Reshaping a nanobody against acylphosphatase

The target is an acylphosphatase from Pseudomonadota: MKSCRRCVISGRVQGVYFRQGTLEQAEKCGVKGWVRNLNNGDVECVICGDNEALEQLMTWLHQGPPSAHVVKMESSDIPWEEHTGFSIRR

The starting binder is a 118-residue nanobody: ELQLVESGGGLVQAGGSLTVSCAASGRTISKSVTGWSRQAPGKERELVAVIYLLFDPNYADTVKGRFTISRDNAKNTLYLQMNSLKPEDTAMYYCAALKDPRTFSWYWGQGTQVTVSG

Folding the sequences together gives this model.
Amino acid sequence: MKSCRRCVISGRVQGVYFRQGTLEQAEKCGVKGWVRNLNNGDVECVICGDNEALEQLMTWLHQGPPSAHVVKMESSDIPWEEHTGFSIRR
Amino acid sequence: ELQLVESGGGLVQAGGSLTVSCAASGRTISKSVTGWSRQAPGKERELVAVIYLLFDPNYADTVKGRFTISRDNAKNTLYLQMNSLKPEDTAMYYCAALKDPRTFSWYWGQGTQVTVSG
Repeated sequence: MKSCRRCVISGRVQGVYFRQGTLEQAEKCGVKGWVRNLNNGDVECVICGDNEALEQLMTWLHQGPPSAHVVKMESSDIPWEEHTGFSIRR
Repeated sequence: ELQLVESGGGLVQAGGSLTVSCAASGRTISKSVTGWSRQAPGKERELVAVIYLLFDPNYADTVKGRFTISRDNAKNTLYLQMNSLKPEDTAMYYCAALKDPRTFSWYWGQGTQVTVSG
């Protein structure tokens, strides 16, 4: 079963390879969508794919890359969006 | 019902090695994200290793290169091999299975004590 979710990750999450790490993990598990830095210091992403892959990616997002320190992640279900791959957005 | 029972803890000298195990029962853990956490006296619980289905395992910086997580699906058992142990590794070690990725909540076992002396 496939779905899309929006996640906002807070903490020391910018300038620590977070967006690139998210892209790499999404590609490994076949999740599509995008990730971007927000002006308030958070990272935002939309992730679309099989629910099992989303579960694993969301668990990774709580940890982040080695230099990151995630304090909080908020997520919500969103309507399905067609994406052709996974990208870093501005 | 999922039950997680840790074993293999004990006293070990600094520089030594130890493997802790987690026997799961009630259902198969092979389709779950699982891991190990630890809590040292006076410190917050720390997730030290996570094993995924689709990704390489992830490790806390404090244990990277020294600890190895693995899973034996036939035995429904999770392992943590701990090498080059330091006194700082002294903690109660808990087996964990993911409950809800949205809230980052986990099922926990009761823990097994690892004490590193010297």

The site lies mainly on two helical stretches of the target, one carrying Gln25, Lys28 and Cys29, the other running from Glu55 to Gln63. The nanobody's CDR2 loop reaches both, while CDR3 lies along the second. Residues are numbered sequentially along each chain, not by an antibody scheme. All structures and binding effects here come from computed models of the complex, not from measurements.

Binder Pro101 in CDR3 rests on target Glu55 and Met58, and its backbone hydrogen-bonds to His62. What does P101L do?

Prediction: The variant scores below the starting design, and no reliable binding pose emerges. Proline's ring may hold CDR3 in a shape that the more flexible leucine cannot maintain.

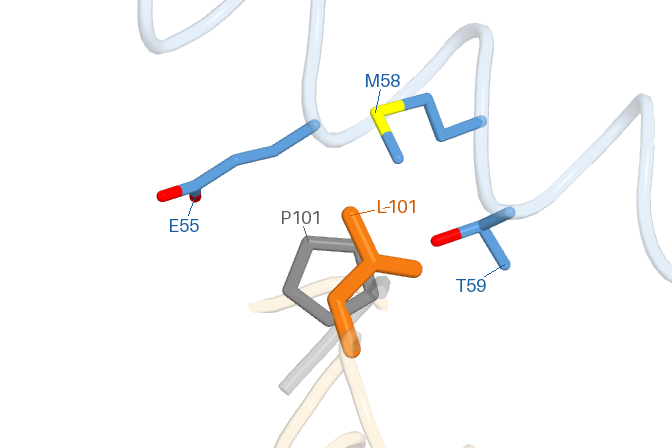
P101L beside target Glu55, Met58 and Thr59, with the old side chain gray, the new one orange and target residues blue. Each close-up shows one of several predicted models, with close polar atoms joined by dashes; the text follows the consensus of the predictions, so the two can differ.

In CDR2, Tyr52 lies against target Gln56, Thr59 and Trp60 and hydrogen-bonds to Gln63. Binder Leu54 touches target Cys29 and bonds to Gln56 through its backbone. How do Y52T and L54S fare together?

Prediction: The pair is predicted to be damaging. The nanobody cannot be placed with confidence, perhaps because these small polar side chains leave too little surface against the helices.

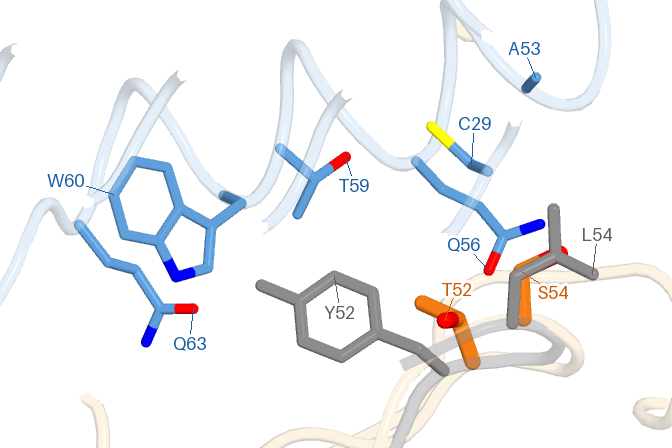
Y52T and L54S laid onto the earlier pose, near target Cys29, Gln56 and Trp60.

Binder Phe55 sits between the helices, among target Gln25, Lys28, Cys29, Gln56, Leu57 and Trp60. Binder Arg102 touches target Met58 and forms a salt bridge with Asp77, close to the like charge of Arg5. What follows from F55W with R102D?

Prediction: This variant scores below the start and has no dependable pose. Tryptophan may be too bulky, or aspartate may be repelled by target Asp77; the effects cannot be separated.

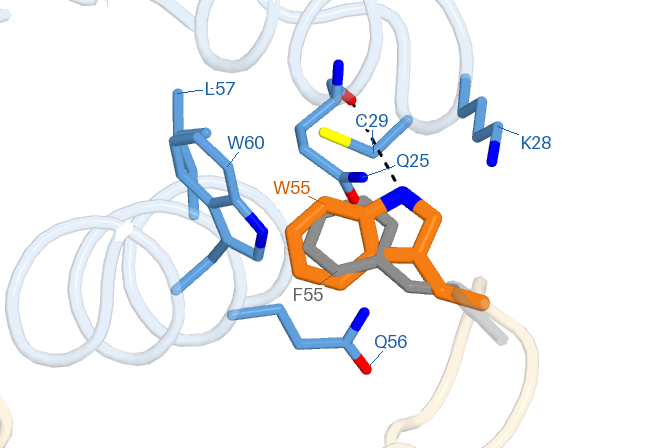
F55W among target Gln25, Lys28, Cys29 and Trp60.

Suppose Y52N replaces the ring lying on target Gln56, Thr59 and Trp60, while L54H replaces the leucine on target Cys29. What happens?

Prediction: The changes are expected to be damaging, so the start remains the best design so far. The pose is uncertain, and again polar groups seem a poor substitute for aromatic and aliphatic packing.

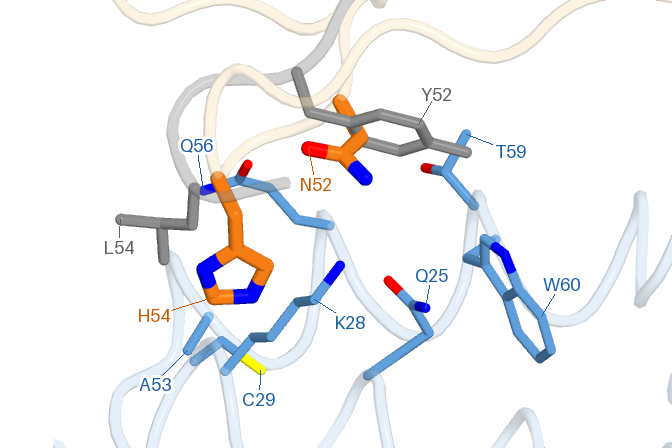
Y52N and L54H overlaid on the earlier pose, with target Cys29, Gln56, Thr59 and Trp60.

Binder Leu53 touches target Gln56 and makes a backbone hydrogen bond to it, while binder Asn58 touches and hydrogen-bonds to target Gln63. What comes of L53P with N58Q?

Prediction: The variant scores far above the start and becomes the best design so far. Pro53 stays against target Gln56 without the hydrogen bond. The longer Gln58 meets target Trp60 and Gln63 and bonds to the backbone of Gly64, while binder Tyr52 trades its bond to target Gln63 for one to the Trp60 backbone. Proline may stiffen CDR2 as glutamine extends its reach, though this variant cannot divide the credit.

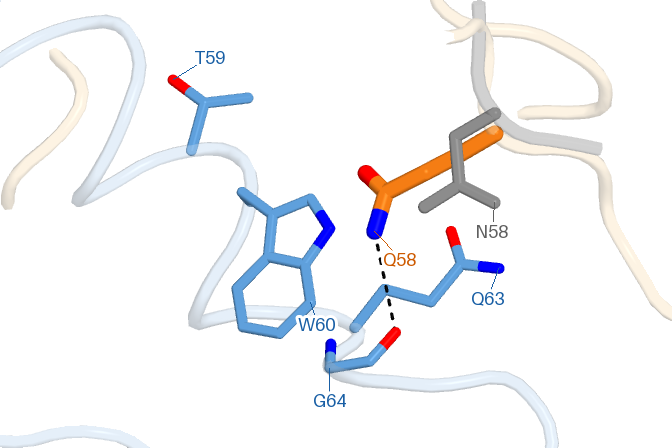
N58Q beside target Thr59, Trp60, Gln63 and Gly64.

Binder Tyr52 now bonds to the backbone of target Trp60 and still covers Gln56, Thr59 and Trp60. How does Y52R fare?

Prediction: It is predicted to be severely damaging, with no convincing pose. A flexible, charged side chain probably cannot replace a flat ring against this helix.

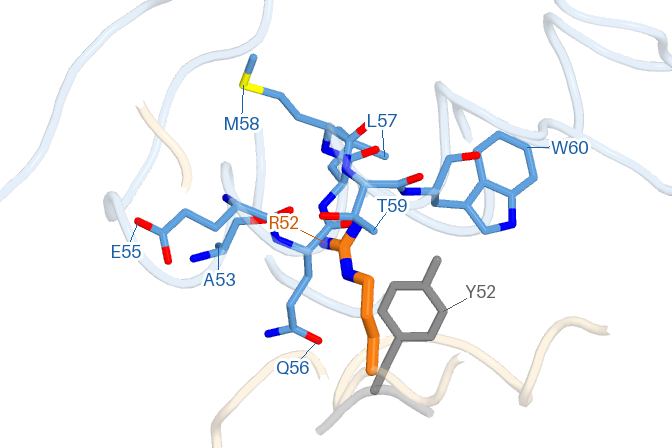
Y52R laid onto the earlier pose, near target Gln56, Thr59 and Trp60.

Y52F keeps that ring but removes its hydroxyl, and P53V replaces the proline touching target Gln56. What is their joint effect?

Prediction: The pair scores below the best design so far. Phe52 keeps the ring's packing but loses the bond to target Trp60, and Val53 regains a backbone bond to target Gln56. The cost could lie in the missing hydroxyl, a looser loop or both.

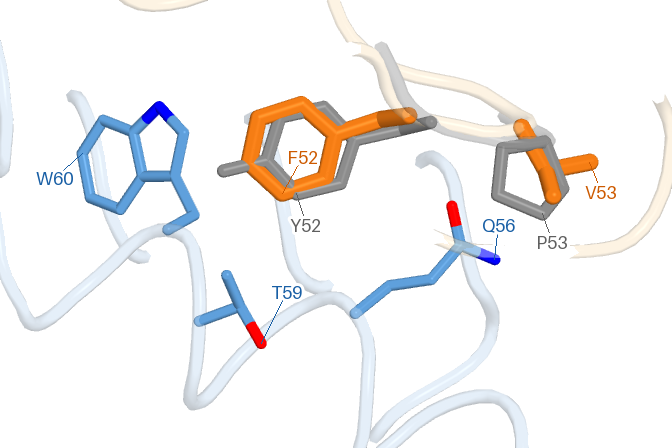
Y52F and P53V against target Gln56, Thr59 and Trp60.

Binder Leu54 contacts target Cys29 and Gln56, and binder Arg102 leans on target Met58. What do L54E and R102Q do?

Prediction: The variant falls far below the best design so far, and its placement is unreliable. Burying a charge beside target Cys29 is a plausible cause, although the loss of arginine may contribute.

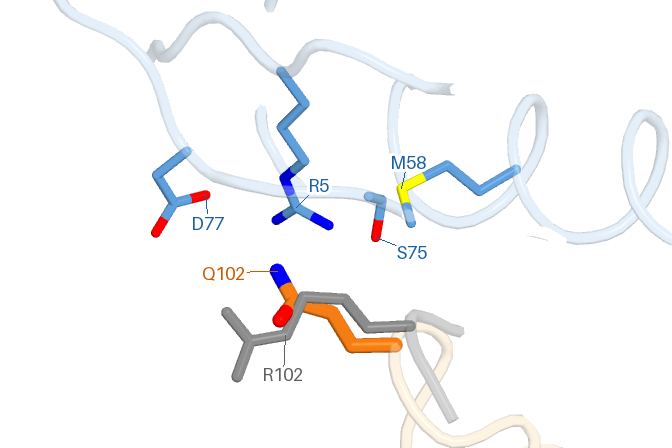
R102Q near target Arg5, Met58, Ser75 and Asp77.

In CDR3, Phe104 lies against target His62. What happens with F104T alone?

Prediction: The change is computed to be highly damaging, leaving no trustworthy pose. Threonine is probably too short and polar to cover the histidine ring.

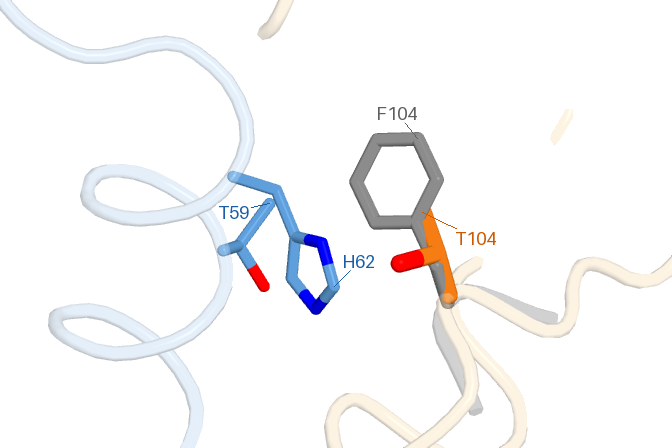
F104T beside target Thr59 and His62.

Binder Tyr59 only grazes target Gln63, whereas binder Pro101 rests on target Glu55 and Met58. How does Y59N with P101S turn out?

Prediction: It scores far below the best design so far. Asn59 makes no lasting contact, and Ser101 keeps target Glu55 and the backbone bond to His62 but loses Met58. A slacker CDR3 may be responsible, or the tyrosine may support the nanobody's own structure.

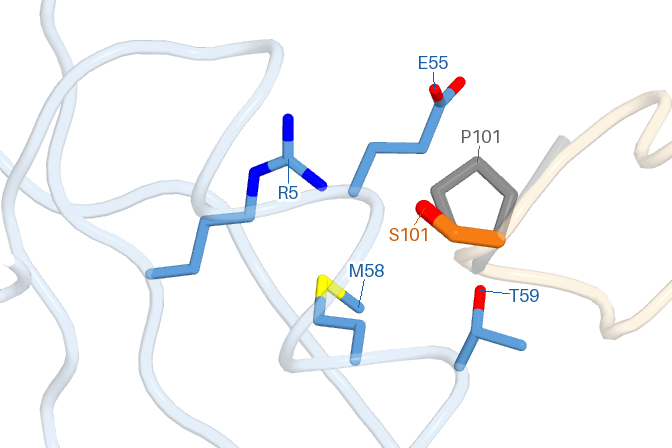
P101S near target Arg5, Glu55, Met58 and Thr59.

Binder Pro53 touches target Gln56, and binder Phe55 spans both helices. What is the effect of P53Q with F55T?

Prediction: Together they are predicted to be strongly damaging. Gln53 hydrogen-bonds to target Glu55, while Thr55 touches only target Lys28 and Gln56, bonding to the latter. Binder Tyr52 also stops packing against target Trp60. The new hydrogen bonds apparently do not repay the lost nonpolar contact.

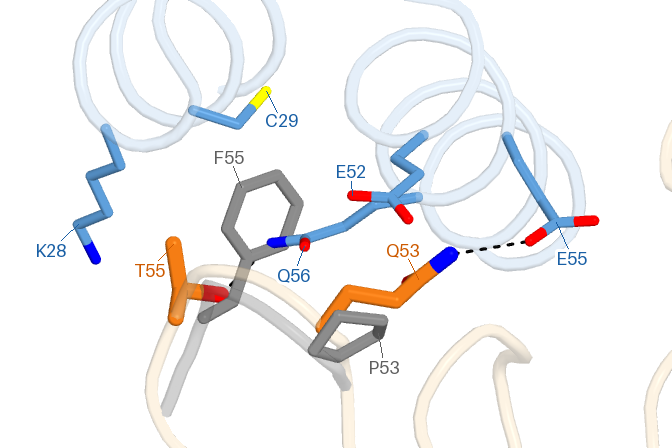
F55T and P53Q, with the old binder laid onto the new pose, near target Lys28, Glu55 and Gln56.

Thr34 in the binder's CDR1 has no persistent contact with the target. What does T34M do?

Prediction: The change is predicted to be advantageous and is carried forward. Met34 makes no steady contact either, though binder Arg102 now rests against target Arg5. The contacts do not readily explain the gain; methionine may improve packing within the nanobody.

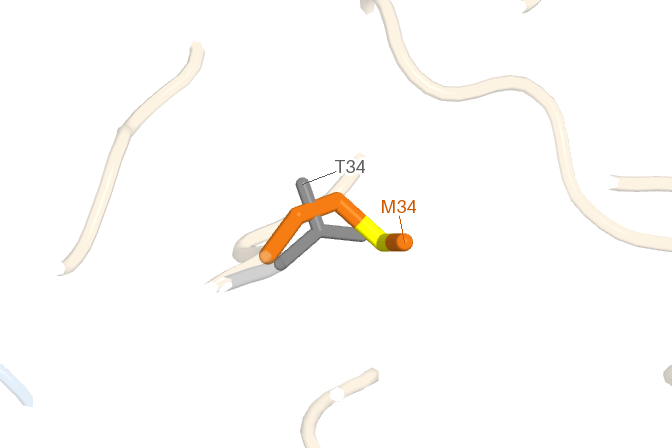
T34M, with no target residue near enough to be drawn.

P53L returns the proline beside target Gln56 to the original leucine. How does that reversal fare?

Prediction: It scores far below the best design so far. Leu53 recovers the backbone bond to target Gln56, but binder Gln58 loses a hydrogen bond to target Gln63, and binder Arg102 no longer packs against target Arg5. This single change shows that the proline itself matters, probably by setting the shape of CDR2.

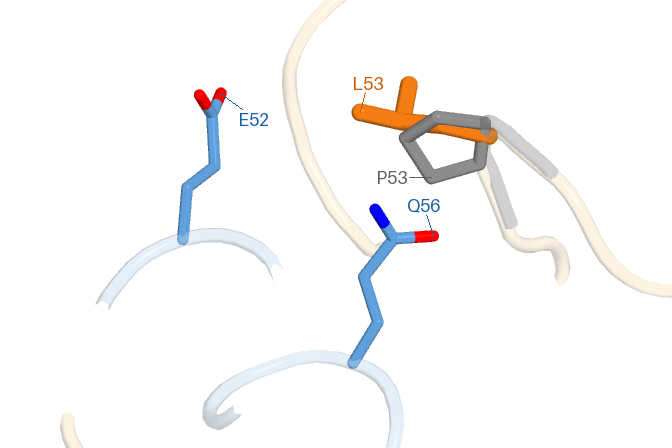
P53L beside target Glu52 and Gln56.

Binder Phe55 fills the space between the helices, and binder Trp106 lies on target Thr59. What results from F55V with W106Y?

Prediction: The pair is expected to be very damaging. Val55 loses target Lys28 and Leu57, and Tyr106 only brushes target Thr59. Binder Val33 and Leu98 lose their packing on target Thr59 and Glu55 respectively. New hydrogen bonds, from binder Val55 to target Gln56 and binder Asp56 to target Gln25, seem unable to offset the thinner packing.

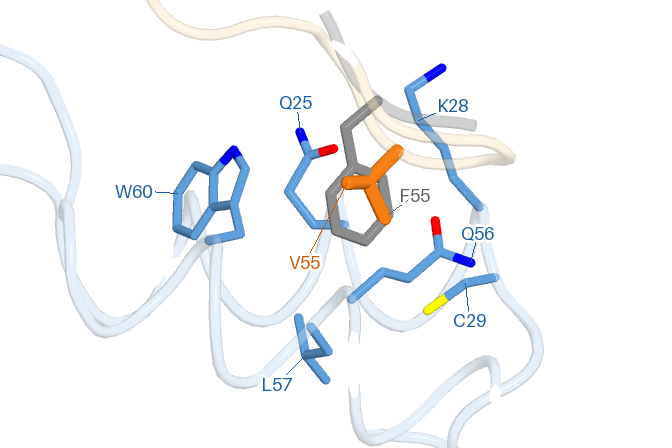
F55V among target Gln25, Lys28, Cys29, Gln56, Leu57 and Trp60.

Binder Gln58 touches target Trp60 and bonds to Gln63 and Gly64, while binder Pro101 meets target Glu55 and bonds to His62. What about Q58Y with P101T?

Prediction: The variant scores far below the best design so far. Tyr58 merely touches target Gln63, and Thr101 contacts target Glu55 and Met58 without the His62 bond. Binder Phe104 shifts toward target Met58 and Met73. Losing hydrogen bonds from both loops likely loosens the hold on this end of the helix.

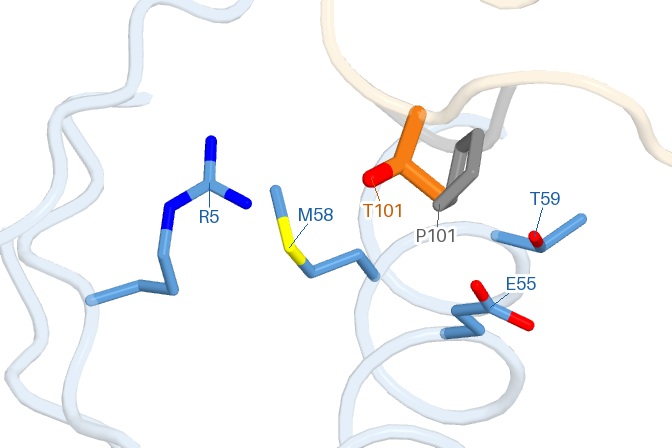
P101T near target Arg5, Glu55, Met58 and Thr59.

Binder Tyr52 covers target Gln56, Thr59 and Trp60, and binder Phe104 now meets target Thr59, His62 and Gln63. How do Y52L and F104D fare?

Prediction: They are predicted to be heavily damaging, and no clear pose is found. Removing both rings and adding a charge probably strips too much nonpolar cover from the helix.

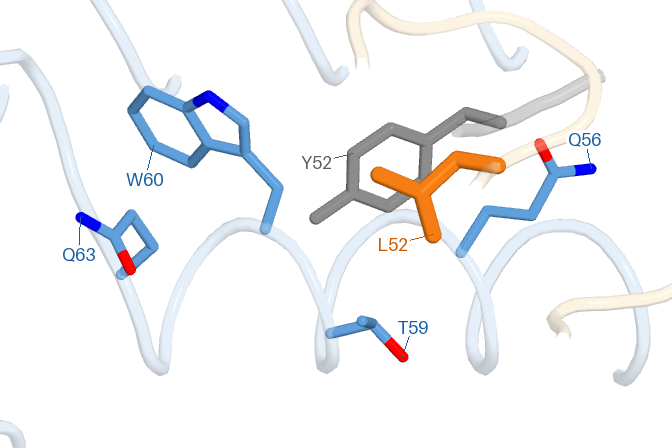
Y52L beside target Gln56, Thr59, Trp60 and Gln63.

F55L replaces the binder's ring between the helices, and F104L replaces the one over target Thr59, His62 and Gln63. What is the result?

Prediction: The variant scores above the best design so far, and both changes are kept. Leu55 touches target Gln25, Cys29, Gln56 and Trp60, and Leu104 only target His62. Hydrogen bonds involving backbone appear from binder Asp56, Gln58 and Tyr59 to target Gln25, Trp60 and Gln63 respectively, although binder Gln58 loses its bond to target Gln63. The leucines may preserve enough nonpolar contact while letting CDR2 settle, but neither can be credited alone.

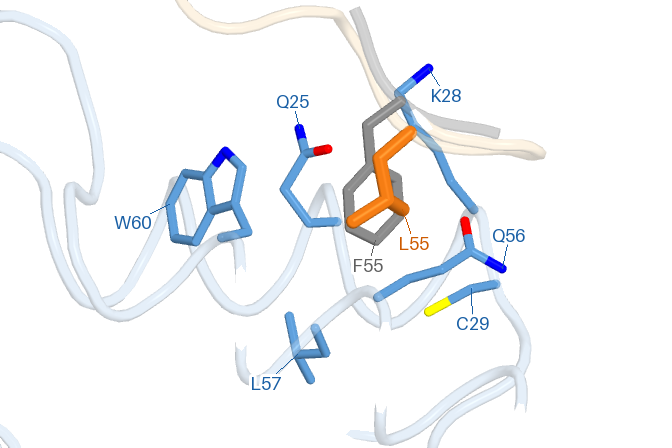
F55L among target Gln25, Cys29, Gln56 and Trp60.

The best design overall carries T34M, L53P, F55L, N58Q and F104L, scores far above the start and has a confidently predicted interface. Its sequence is: ELQLVESGGGLVQAGGSLTVSCAASGRTISKSVMGWSRQAPGKERELVAVIYPLLDPQYADTVKGRFTISRDNAKNTLYLQMNSLKPEDTAMYYCAALKDPRTLSWYWGQGTQVTVSG

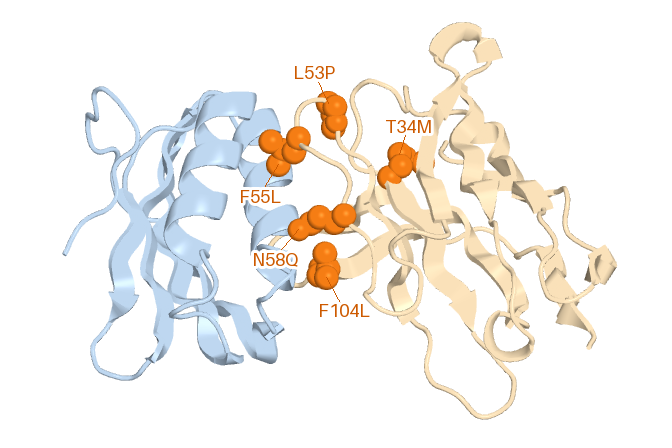
The final complex, with the target pale blue, the binder pale orange and side chains that differ from the start as orange spheres.

Against this target, the predictions favor a CDR2 that spreads across both helices around target Gln56 and Trp60. On the binder, that means tyrosine at 52 for its ring and hydroxyl, proline at 53, probably for loop shape, and nonpolar side chains such as leucine at 54 and 55. Glutamine at 58 reaches the target backbone at Trp60 and Gly64, and binder Asp56 adds a salt bridge to target Lys28.

In CDR3, the predictions favor proline at 101 against target Glu55, a sizeable nonpolar residue at 104 over target His62, and tryptophan at 106 on target Thr59. Methionine at binder position 34 appears to help indirectly. They disfavor variants that replace either proline or put small polar or charged residues at binder positions 52, 54, 55 or 104, though much of that evidence comes from paired changes. In these models, an added hydrogen bond does not make up for lost packing or loop shape.